# Fitting a minibinder to a tRNA methylthiotransferase

A binder at this site had to cover exposed aromatic and aliphatic side chains while accommodating the acids and bases scattered around them. The target was tRNA-2-methylthio-N(6)-dimethylallyladenosine synthase from Eubacteriales, possibly a single domain of it, and the binder was a three-helix protein of 73 residues. All structures and binding outcomes here were predicted by computer, not measured.

Target sequence: MNRRYTKEQYLDLVAKIKKEIPDISLTTDIMVGFPGETEEDFMETMDVVRKVRYDAAYTFIYSKRTGTPAATMPDQVPEDIVKERFQRLLAEIQSISAELTKEDEGTIQEVLVEEINGQDESLVTGRLSNNLLVHFKGDTSLIGELVKVKLVECKGFYYMGELA

Starting binder: QYDQELYVDYLFELSKLLYDLKMEGYTEAEAVKMGNEALDEMAAEAGPDDEDAQEILLDFKYALKYFVSRLYR

Backbone model:
């Protein structure tokens, strides 16, 4: 009862937010394979993903470790079942993300540049107004600036872009 | 585009590692460093000729800091 009521309240809130901020990007964190997770529990997660249509979902796998409280819990989910659920979840997330990013690829958006990219110093990393990440060629002179960037390709968790 | 099973395999392993590191008490910065090291090891094991593996793992390196940040929130 509380979970169903909370889910309905959450979905209503999301609908109101999207109506007031049509360009909002929604992200979430999802844990798969927690102790006691049933197929029904997992399908509830899938239903929320399908209805909310997150722009990005960060997925985490519960891992049993000796000495943690969770490791002593009964009803550990077999790893092959966890991996199968994870695969279904990723397919859904990727399908939604591909549909949503198709509309944005090739467009020019304003990006607030935050830092030099830690993986490639020829790149800077910034954020769209909806807080999604963009990496593009630039230097320290851009940090703190709001610049126009062409969104070239979505890589699932970030865009690659080009200074416009 | 690339092998979906391979993508799932790598992300599955990365996600498990990051969760373990948090539960072991490593700091956010340590988890980023160790995650990068794990991705480098996966890339070396796959070999330079496995273009799908190299592309997937590079994409995960670009995302790693932000994955860890969300896990540590």
């Amino acid at each position: 009862m509380n979970r169903r009521y909370t889910k309905e309240q959450y979905l209503d809130l999301v609908a109101k937010i999207k109506k007031e901020i049509p360009d909002i990007s929604l992200t979430t964190d999802i844990m798969v394979g927690f102790p006691g997770e049933t197929e029904e529990d997992f399908m509830e997660t899938m239903d929320v993903v399908r209805k909310v249509r997150y722009d990005a979902a960060y997925t985490f796998i519960y891992s049993k470790r000796t000495g943690t409280p969770a490791a002593t819990m009964p009803d550990q989910v077999p790893e092959d079942i966890v991996k199968e659920r994870f695969q279904r979840l990723l397919a859904e997330i990727q399908s939604i993300s591909a549909e949503l990013t198709k509309e944005d690829e090739g467009t020019i958006q304003e990006v607030l540049v935050e830092e030099i990219n830690g993986q490639d110093e020829s790149l800077v990393t910034g954020r769209l107004s909806n807080n999604l990440l963009v990496h593009f060629k630039g230097d320290t002179s851009l940090i703190g600036e709001l610049v126009k960037v062409k969104l070239v390709e979505c890589k699932g968790f970030y865009y690659m872009g080009e200074l416009a | 585009q690339y092998d979906q099973e391979l993508y799932v395999d790598y992300l599955f392993e990365l996600s498990k590692l990051l969760y373990d590191l948090k539960m072991e008490g490593y700091t956010e910065a340590e988890a980023v460093k160790m995650g990068n090291e794990a991705l480098d090891e996966m890339a070396a094991e796959a070999g330079p000729d496995d273009e799908d593996a190299q592309e997937i793992l590079l994409d995960f390196k670009y995302a790693l800091k932000y994955f860890v940040s969300r896990l540590y929130r």

The binder's first helix lay along a target helix spanning Glu79 to Gln94 and reached the loop around Arg65. Its third helix crossed strands and loops bearing the target's Tyr58, His135 and Phe157. Each variant was built on, and compared with, the best design so far.

## p.Val8Phe and p.Tyr62Ala

This variant ranked far lower. In the first helix, Val8 had rested against the target's Phe86, Gln87 and Leu90; in the third, Tyr62 had covered a target patch including Leu123, His135 and Tyr158. The new complex could not be placed reliably, so crowding at one site and lost packing at the other were only possible explanations.

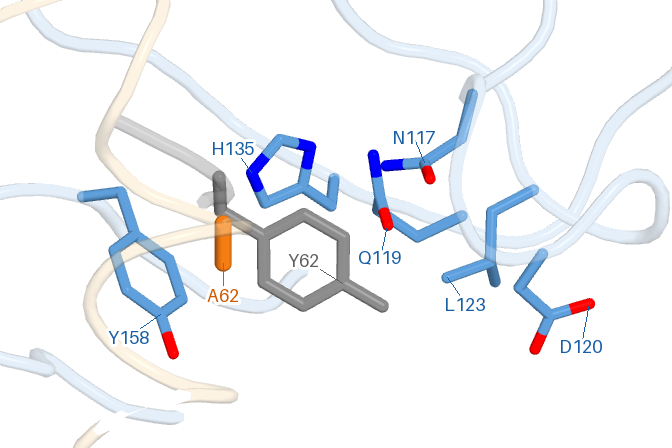
Binder p.Tyr62Ala near target Asn117, Gln119, His135 and Tyr158, with the old side chain gray, the new one orange and target residues blue. Here and below, any dashes link polar atoms that lie close in one sampled model; the text goes by what most predictions agree on, which may be fewer bonds.

## p.Lys16Asp and p.Arg73Lys

The pair ranked lower. Lys16 had lain against target Ile61 and formed a salt bridge with Glu79, whereas the short Asp16 turned to target Ser63 and Arg65. At the binder's tip, Lys73 gained a salt bridge to target Asp29. The new pairings apparently did not make up for what was lost, including nonpolar contacts along the first helix.

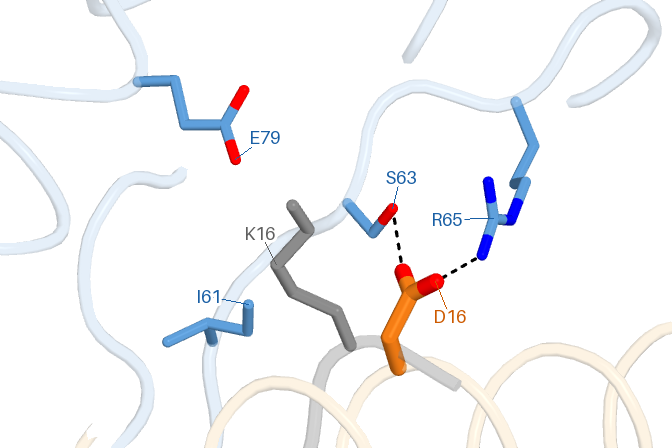
Binder p.Lys16Asp with target Ile61, Ser63, Arg65 and Glu79.

## p.Asp20Ala and p.Arg73Gln

These edits ranked higher and were carried forward. Ala20, in the first helix, gave up aspartate's hydrogen bond to target Ser63 and its contact with Arg65. Gln73 hydrogen-bonded to target Asp29, which the arginine had only grazed, and binder Leu11 reached target Phe157. Either the new contacts or no longer having to strip water from a carboxylate could have helped.

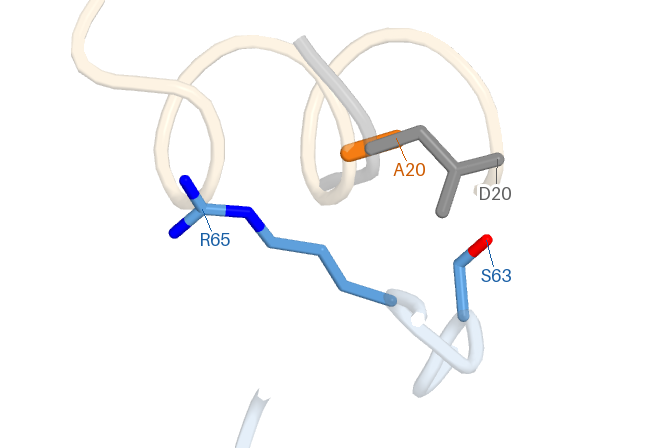
Binder p.Asp20Ala beside target Ser63 and Arg65.

## p.Gln4Arg

On its own, this edit ranked higher, and it was kept. Gln4, near the start of the first helix, had lost its hydrogen bond to target Gln94 in the previous step. The longer arginine restored that bond, a plausible source of the gain.

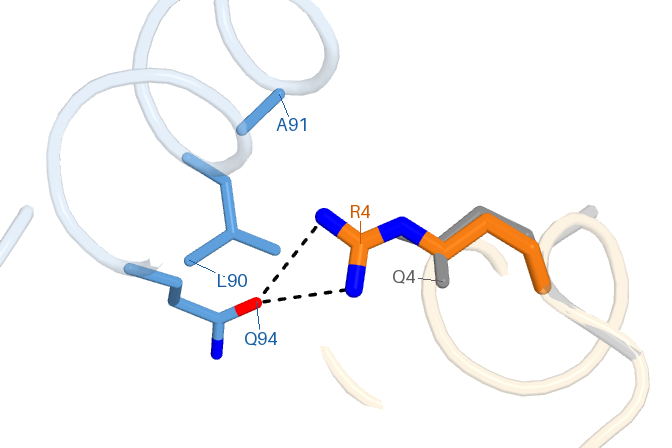
Binder p.Gln4Arg near target Leu90, Ala91 and Gln94.

## p.Phe67Met

The ranking was essentially unchanged, and the edit was not adopted. Methionine packed against target Tyr58 and Phe157 just as phenylalanine had, suggesting that this third-helix position needed nonpolar bulk more than a ring.

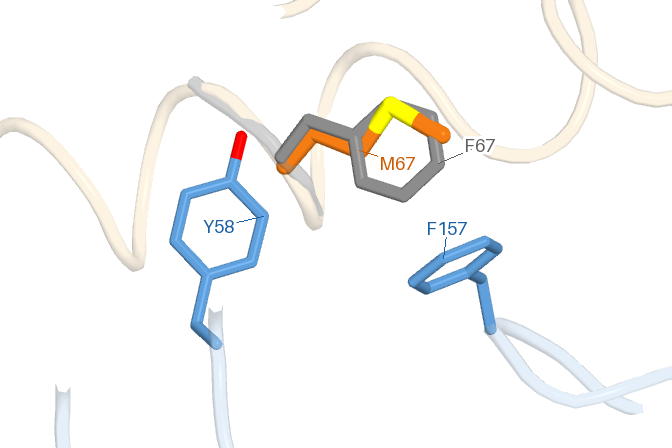
Binder p.Phe67Met with target Tyr58 and Phe157.

## p.Tyr62Met and p.Lys65Ser

This variant ranked about level and was set aside. Met62 preserved most of the tyrosine's contacts, though not the one with target Leu123. Ser65 traded lysine's salt bridges to target Glu114 and Glu115 for a backbone-mediated hydrogen bond with Arg127. Removing a positive charge from beside that arginine may have offset the loss.

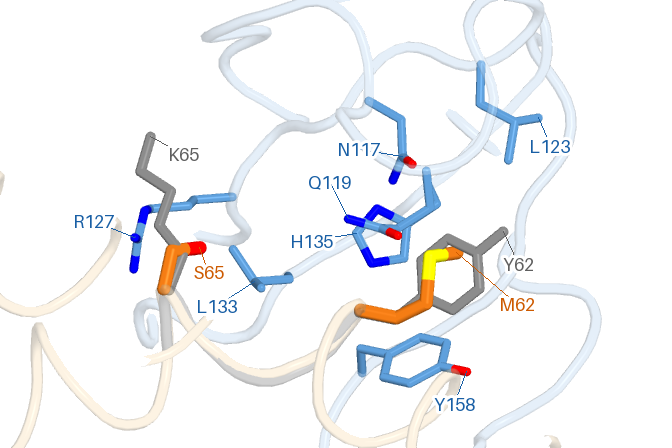
Binder p.Tyr62Met and p.Lys65Ser among target Gln119, Leu123, Arg127, His135 and Tyr158.

## p.Lys16Glu and p.Arg70Tyr

Together these ranked lower. Glu16 still touched target Ile61 and paired with Arg65, but it placed a negative charge near Glu79. In the third helix, Tyr70 packed against target Thr27 and Tyr58, without arginine's bonds to Asp29 and the Thr28 backbone. Both variants with an acid at binder position 16 had now fallen back, hinting at a preference for lysine, although neither isolated it.

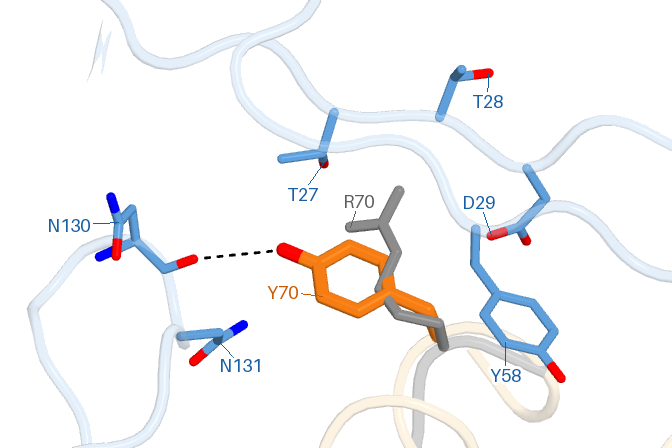
Binder p.Arg70Tyr near target Thr27, Thr28, Asp29 and Tyr58.

## p.Phe67Met and p.Leu71Gln

There was no appreciable change in rank, so neither edit was retained. Met67 again matched the phenylalanine's contacts. Gln71 kept leucine's contact with target Phe60 and added Tyr58, so this end of the third helix seemed to tolerate a polar side chain.

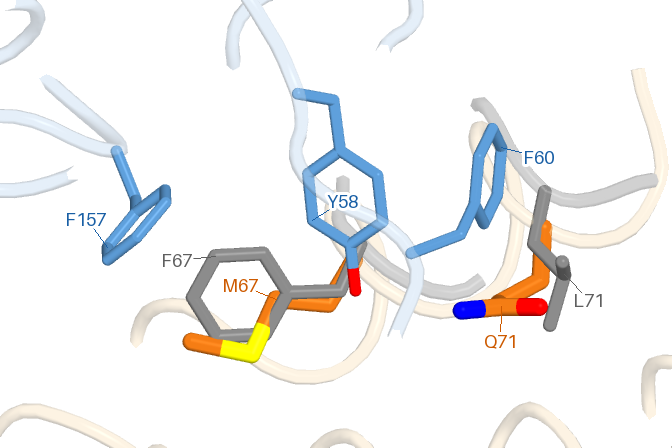
Binder p.Phe67Met and p.Leu71Gln with target Tyr58, Phe60 and Phe157.

## p.Leu11Val and p.Tyr19Lys

The result ranked far lower. The shorter Val11 still met target Phe86 and Leu90 but no longer reached Phe157. Tyr19 had spread over target Met31, Tyr62 and Ser63, whereas Lys19 packed only against Phe60. Binder Val8, Ser15 and Ala63 also lost contacts, suggesting that the nonpolar face as a whole fitted less well.

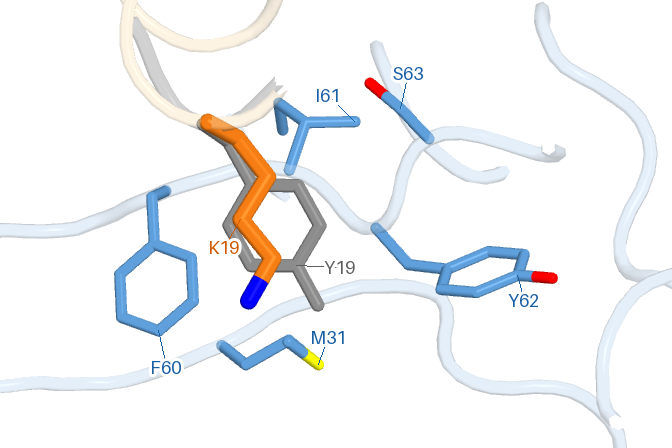
Binder p.Tyr19Lys near target Met31, Phe60, Tyr62 and Ser63.

## p.Val32Arg and p.Arg70Glu

This combination ranked higher and became the best design so far. Val32, in the second helix, had made no consistent target contact, but Arg32 reached target Glu115 to form a salt bridge. Binder Lys65 also packed more extensively nearby. Glu70 stayed against target Tyr58 but replaced a salt bridge to Asp29 with a like-charge approach, so its own contacts offered no explanation for the gain.

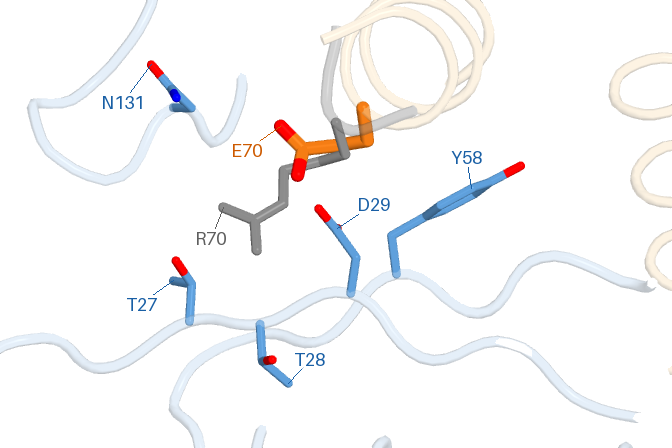
Binder p.Arg70Glu near target Thr28, Asp29 and Tyr58.

## p.Phe12Met and p.Arg32Gln

The variant ranked lower. In the first helix, Met12 kept phenylalanine's contacts with target Ile61, Val82, Lys83 and Phe86 but missed Glu79. The neutral Gln32 let go of target Glu115. Poorer filling between the target's helix and strand, the missing salt bridge, or both could have been responsible.

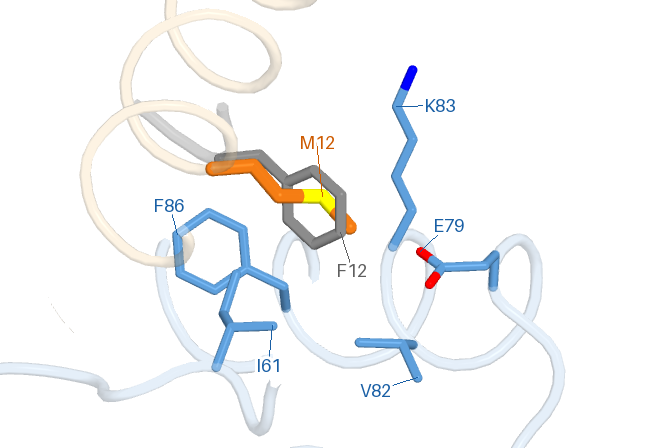
Binder p.Phe12Met among target Ile61, Glu79, Val82, Lys83 and Phe86.

## p.Glu24Lys and p.Ala63Met

A lower rank followed these edits. Glu24, late in the first helix, had paired with target Arg65, which the like-charged Lys24 only brushed. Met63 met the same target residues as alanine, Phe157 and Tyr158, while binder Leu11 lost Phe157. The added bulk may have disturbed packing around that ring, compounding the charge reversal.

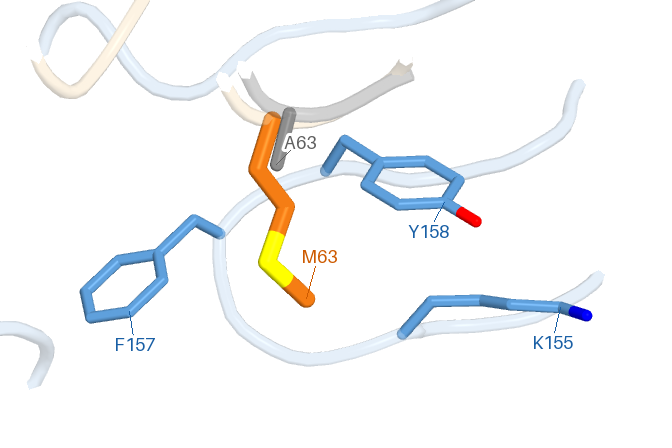
Binder p.Ala63Met beside target Lys155, Phe157 and Tyr158.

## p.Lys65Arg and p.Glu70Arg

These two arginines ranked lower. Binder Arg65 kept the salt bridges to target Glu114 and Glu115, lost Thr125 and remained near Arg127. Arg70 recovered its bonds to target Asp29 and the Thr28 backbone. The contacts did not readily explain the drop, and restoring an attractive charge pair was no guarantee of improvement.

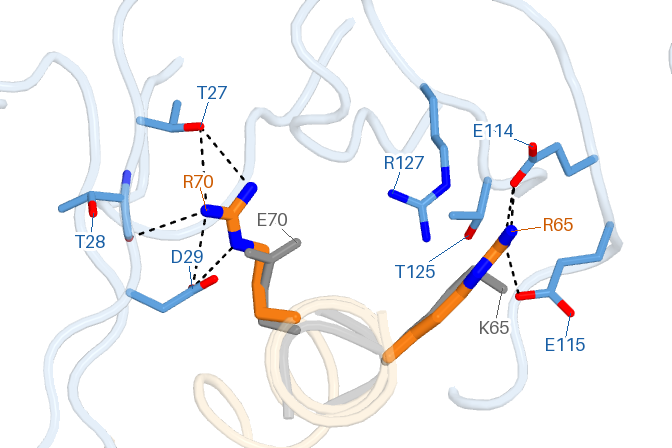
Binder p.Lys65Arg and p.Glu70Arg with target Asp29, Glu114, Glu115, Thr125 and Arg127.

## p.Glu13Lys and p.Tyr66Thr

This design ranked below the best so far. Lys13 removed a like-charge approach to target Glu79 but found no steady partner. In the third helix, Tyr66 had covered target Asn131, Leu132, Leu133 and Phe157, whereas the small Thr66 touched just Tyr58 and Leu133. Lost aromatic coverage probably outweighed any electrostatic relief.

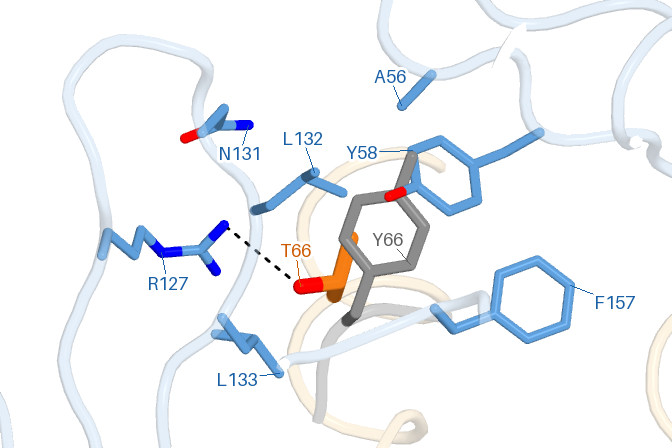
Binder p.Tyr66Thr near target Tyr58, Asn131, Leu132, Leu133 and Phe157.

## p.Leu11Tyr

The rank held about steady, and leucine stayed. Tyr11 retained target Phe86, Leu90 and Phe157, added Tyr58 and hydrogen-bonded to the Thr59 backbone. There was evidently room for a ring, though the cost of burying its hydroxyl may have cancelled the extra contacts.

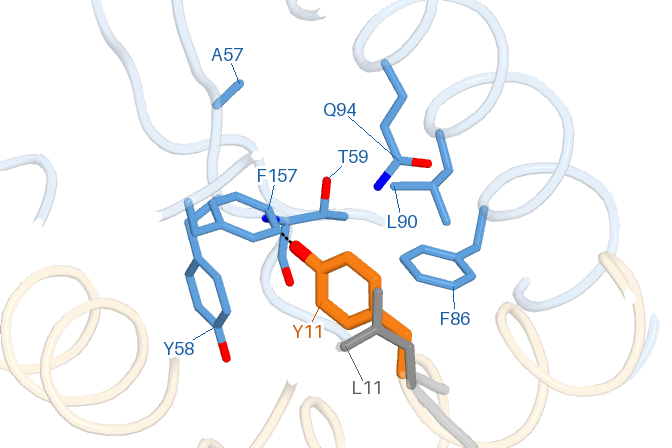
Binder p.Leu11Tyr among target Tyr58, Thr59, Phe86, Leu90 and Phe157.

## p.Glu24Gln and p.Tyr62Arg

This pair ranked lower. Neutral Gln24 lost the salt bridge to target Arg65. Arg62 kept the backbone hydrogen bond with target His135 and the contact with Tyr158, but no longer packed against Asn117, Gln119 or His135. Since methionine had largely preserved that packing, this patch may have suited an uncharged side chain better.

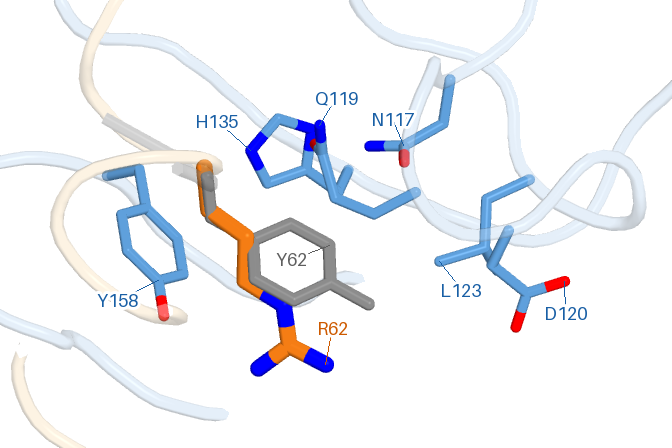
Binder p.Tyr62Arg near target Asn117, Gln119, His135 and Tyr158.

## The final design

The best design overall carried p.Gln4Arg, p.Asp20Ala, p.Val32Arg, p.Arg70Glu and p.Arg73Gln. It ranked far higher than the start, with a confidently predicted interface.

Final binder: QYDRELYVDYLFELSKLLYALKMEGYTEAEARKMGNEALDEMAAEAGPDDEDAQEILLDFKYALKYFVSELYQ

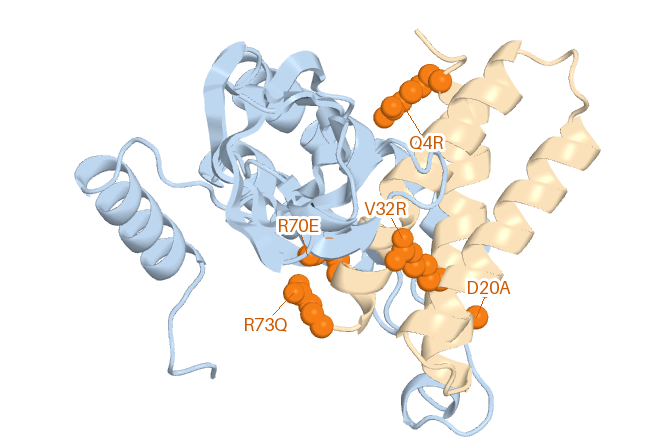
The final complex, with the target pale blue, the binder pale orange and side chains that differ from the start as orange spheres.

## What this target wants

The predictions favored a broad, largely nonpolar face. On the binder's first helix, that meant Val8, Leu11 and Phe12 against target Phe86 and its neighbours, and Tyr19 over target Met31 and Tyr62. On the third, it meant a large uncharged residue at 62, a small one at 63, an aromatic at 66 and a hydrophobe at 67. Tyrosine at 11 and methionine at 67 were each tolerated alone.

Around that face, the predictions favored binder Arg4 reaching target Gln94, Lys16 facing Glu79, Glu24 facing Arg65, Arg32 facing Glu115 and Gln73 facing Asp29. Binder Ala20 and Glu70 also belonged to higher-ranked pairs. Among these, only Arg4 was tested alone, so the other preferences remained inferences.

The changes to avoid, on the same paired evidence, were shrinking binder residues 11, 62 or 66, enlarging 8 or 63, putting a positive charge at 19 or 62, placing an acid at 16 and removing the acid at 24. Extra contacts alone did not reliably improve predicted binding; the gains came from edits at the rim that left the nonpolar core residues in place.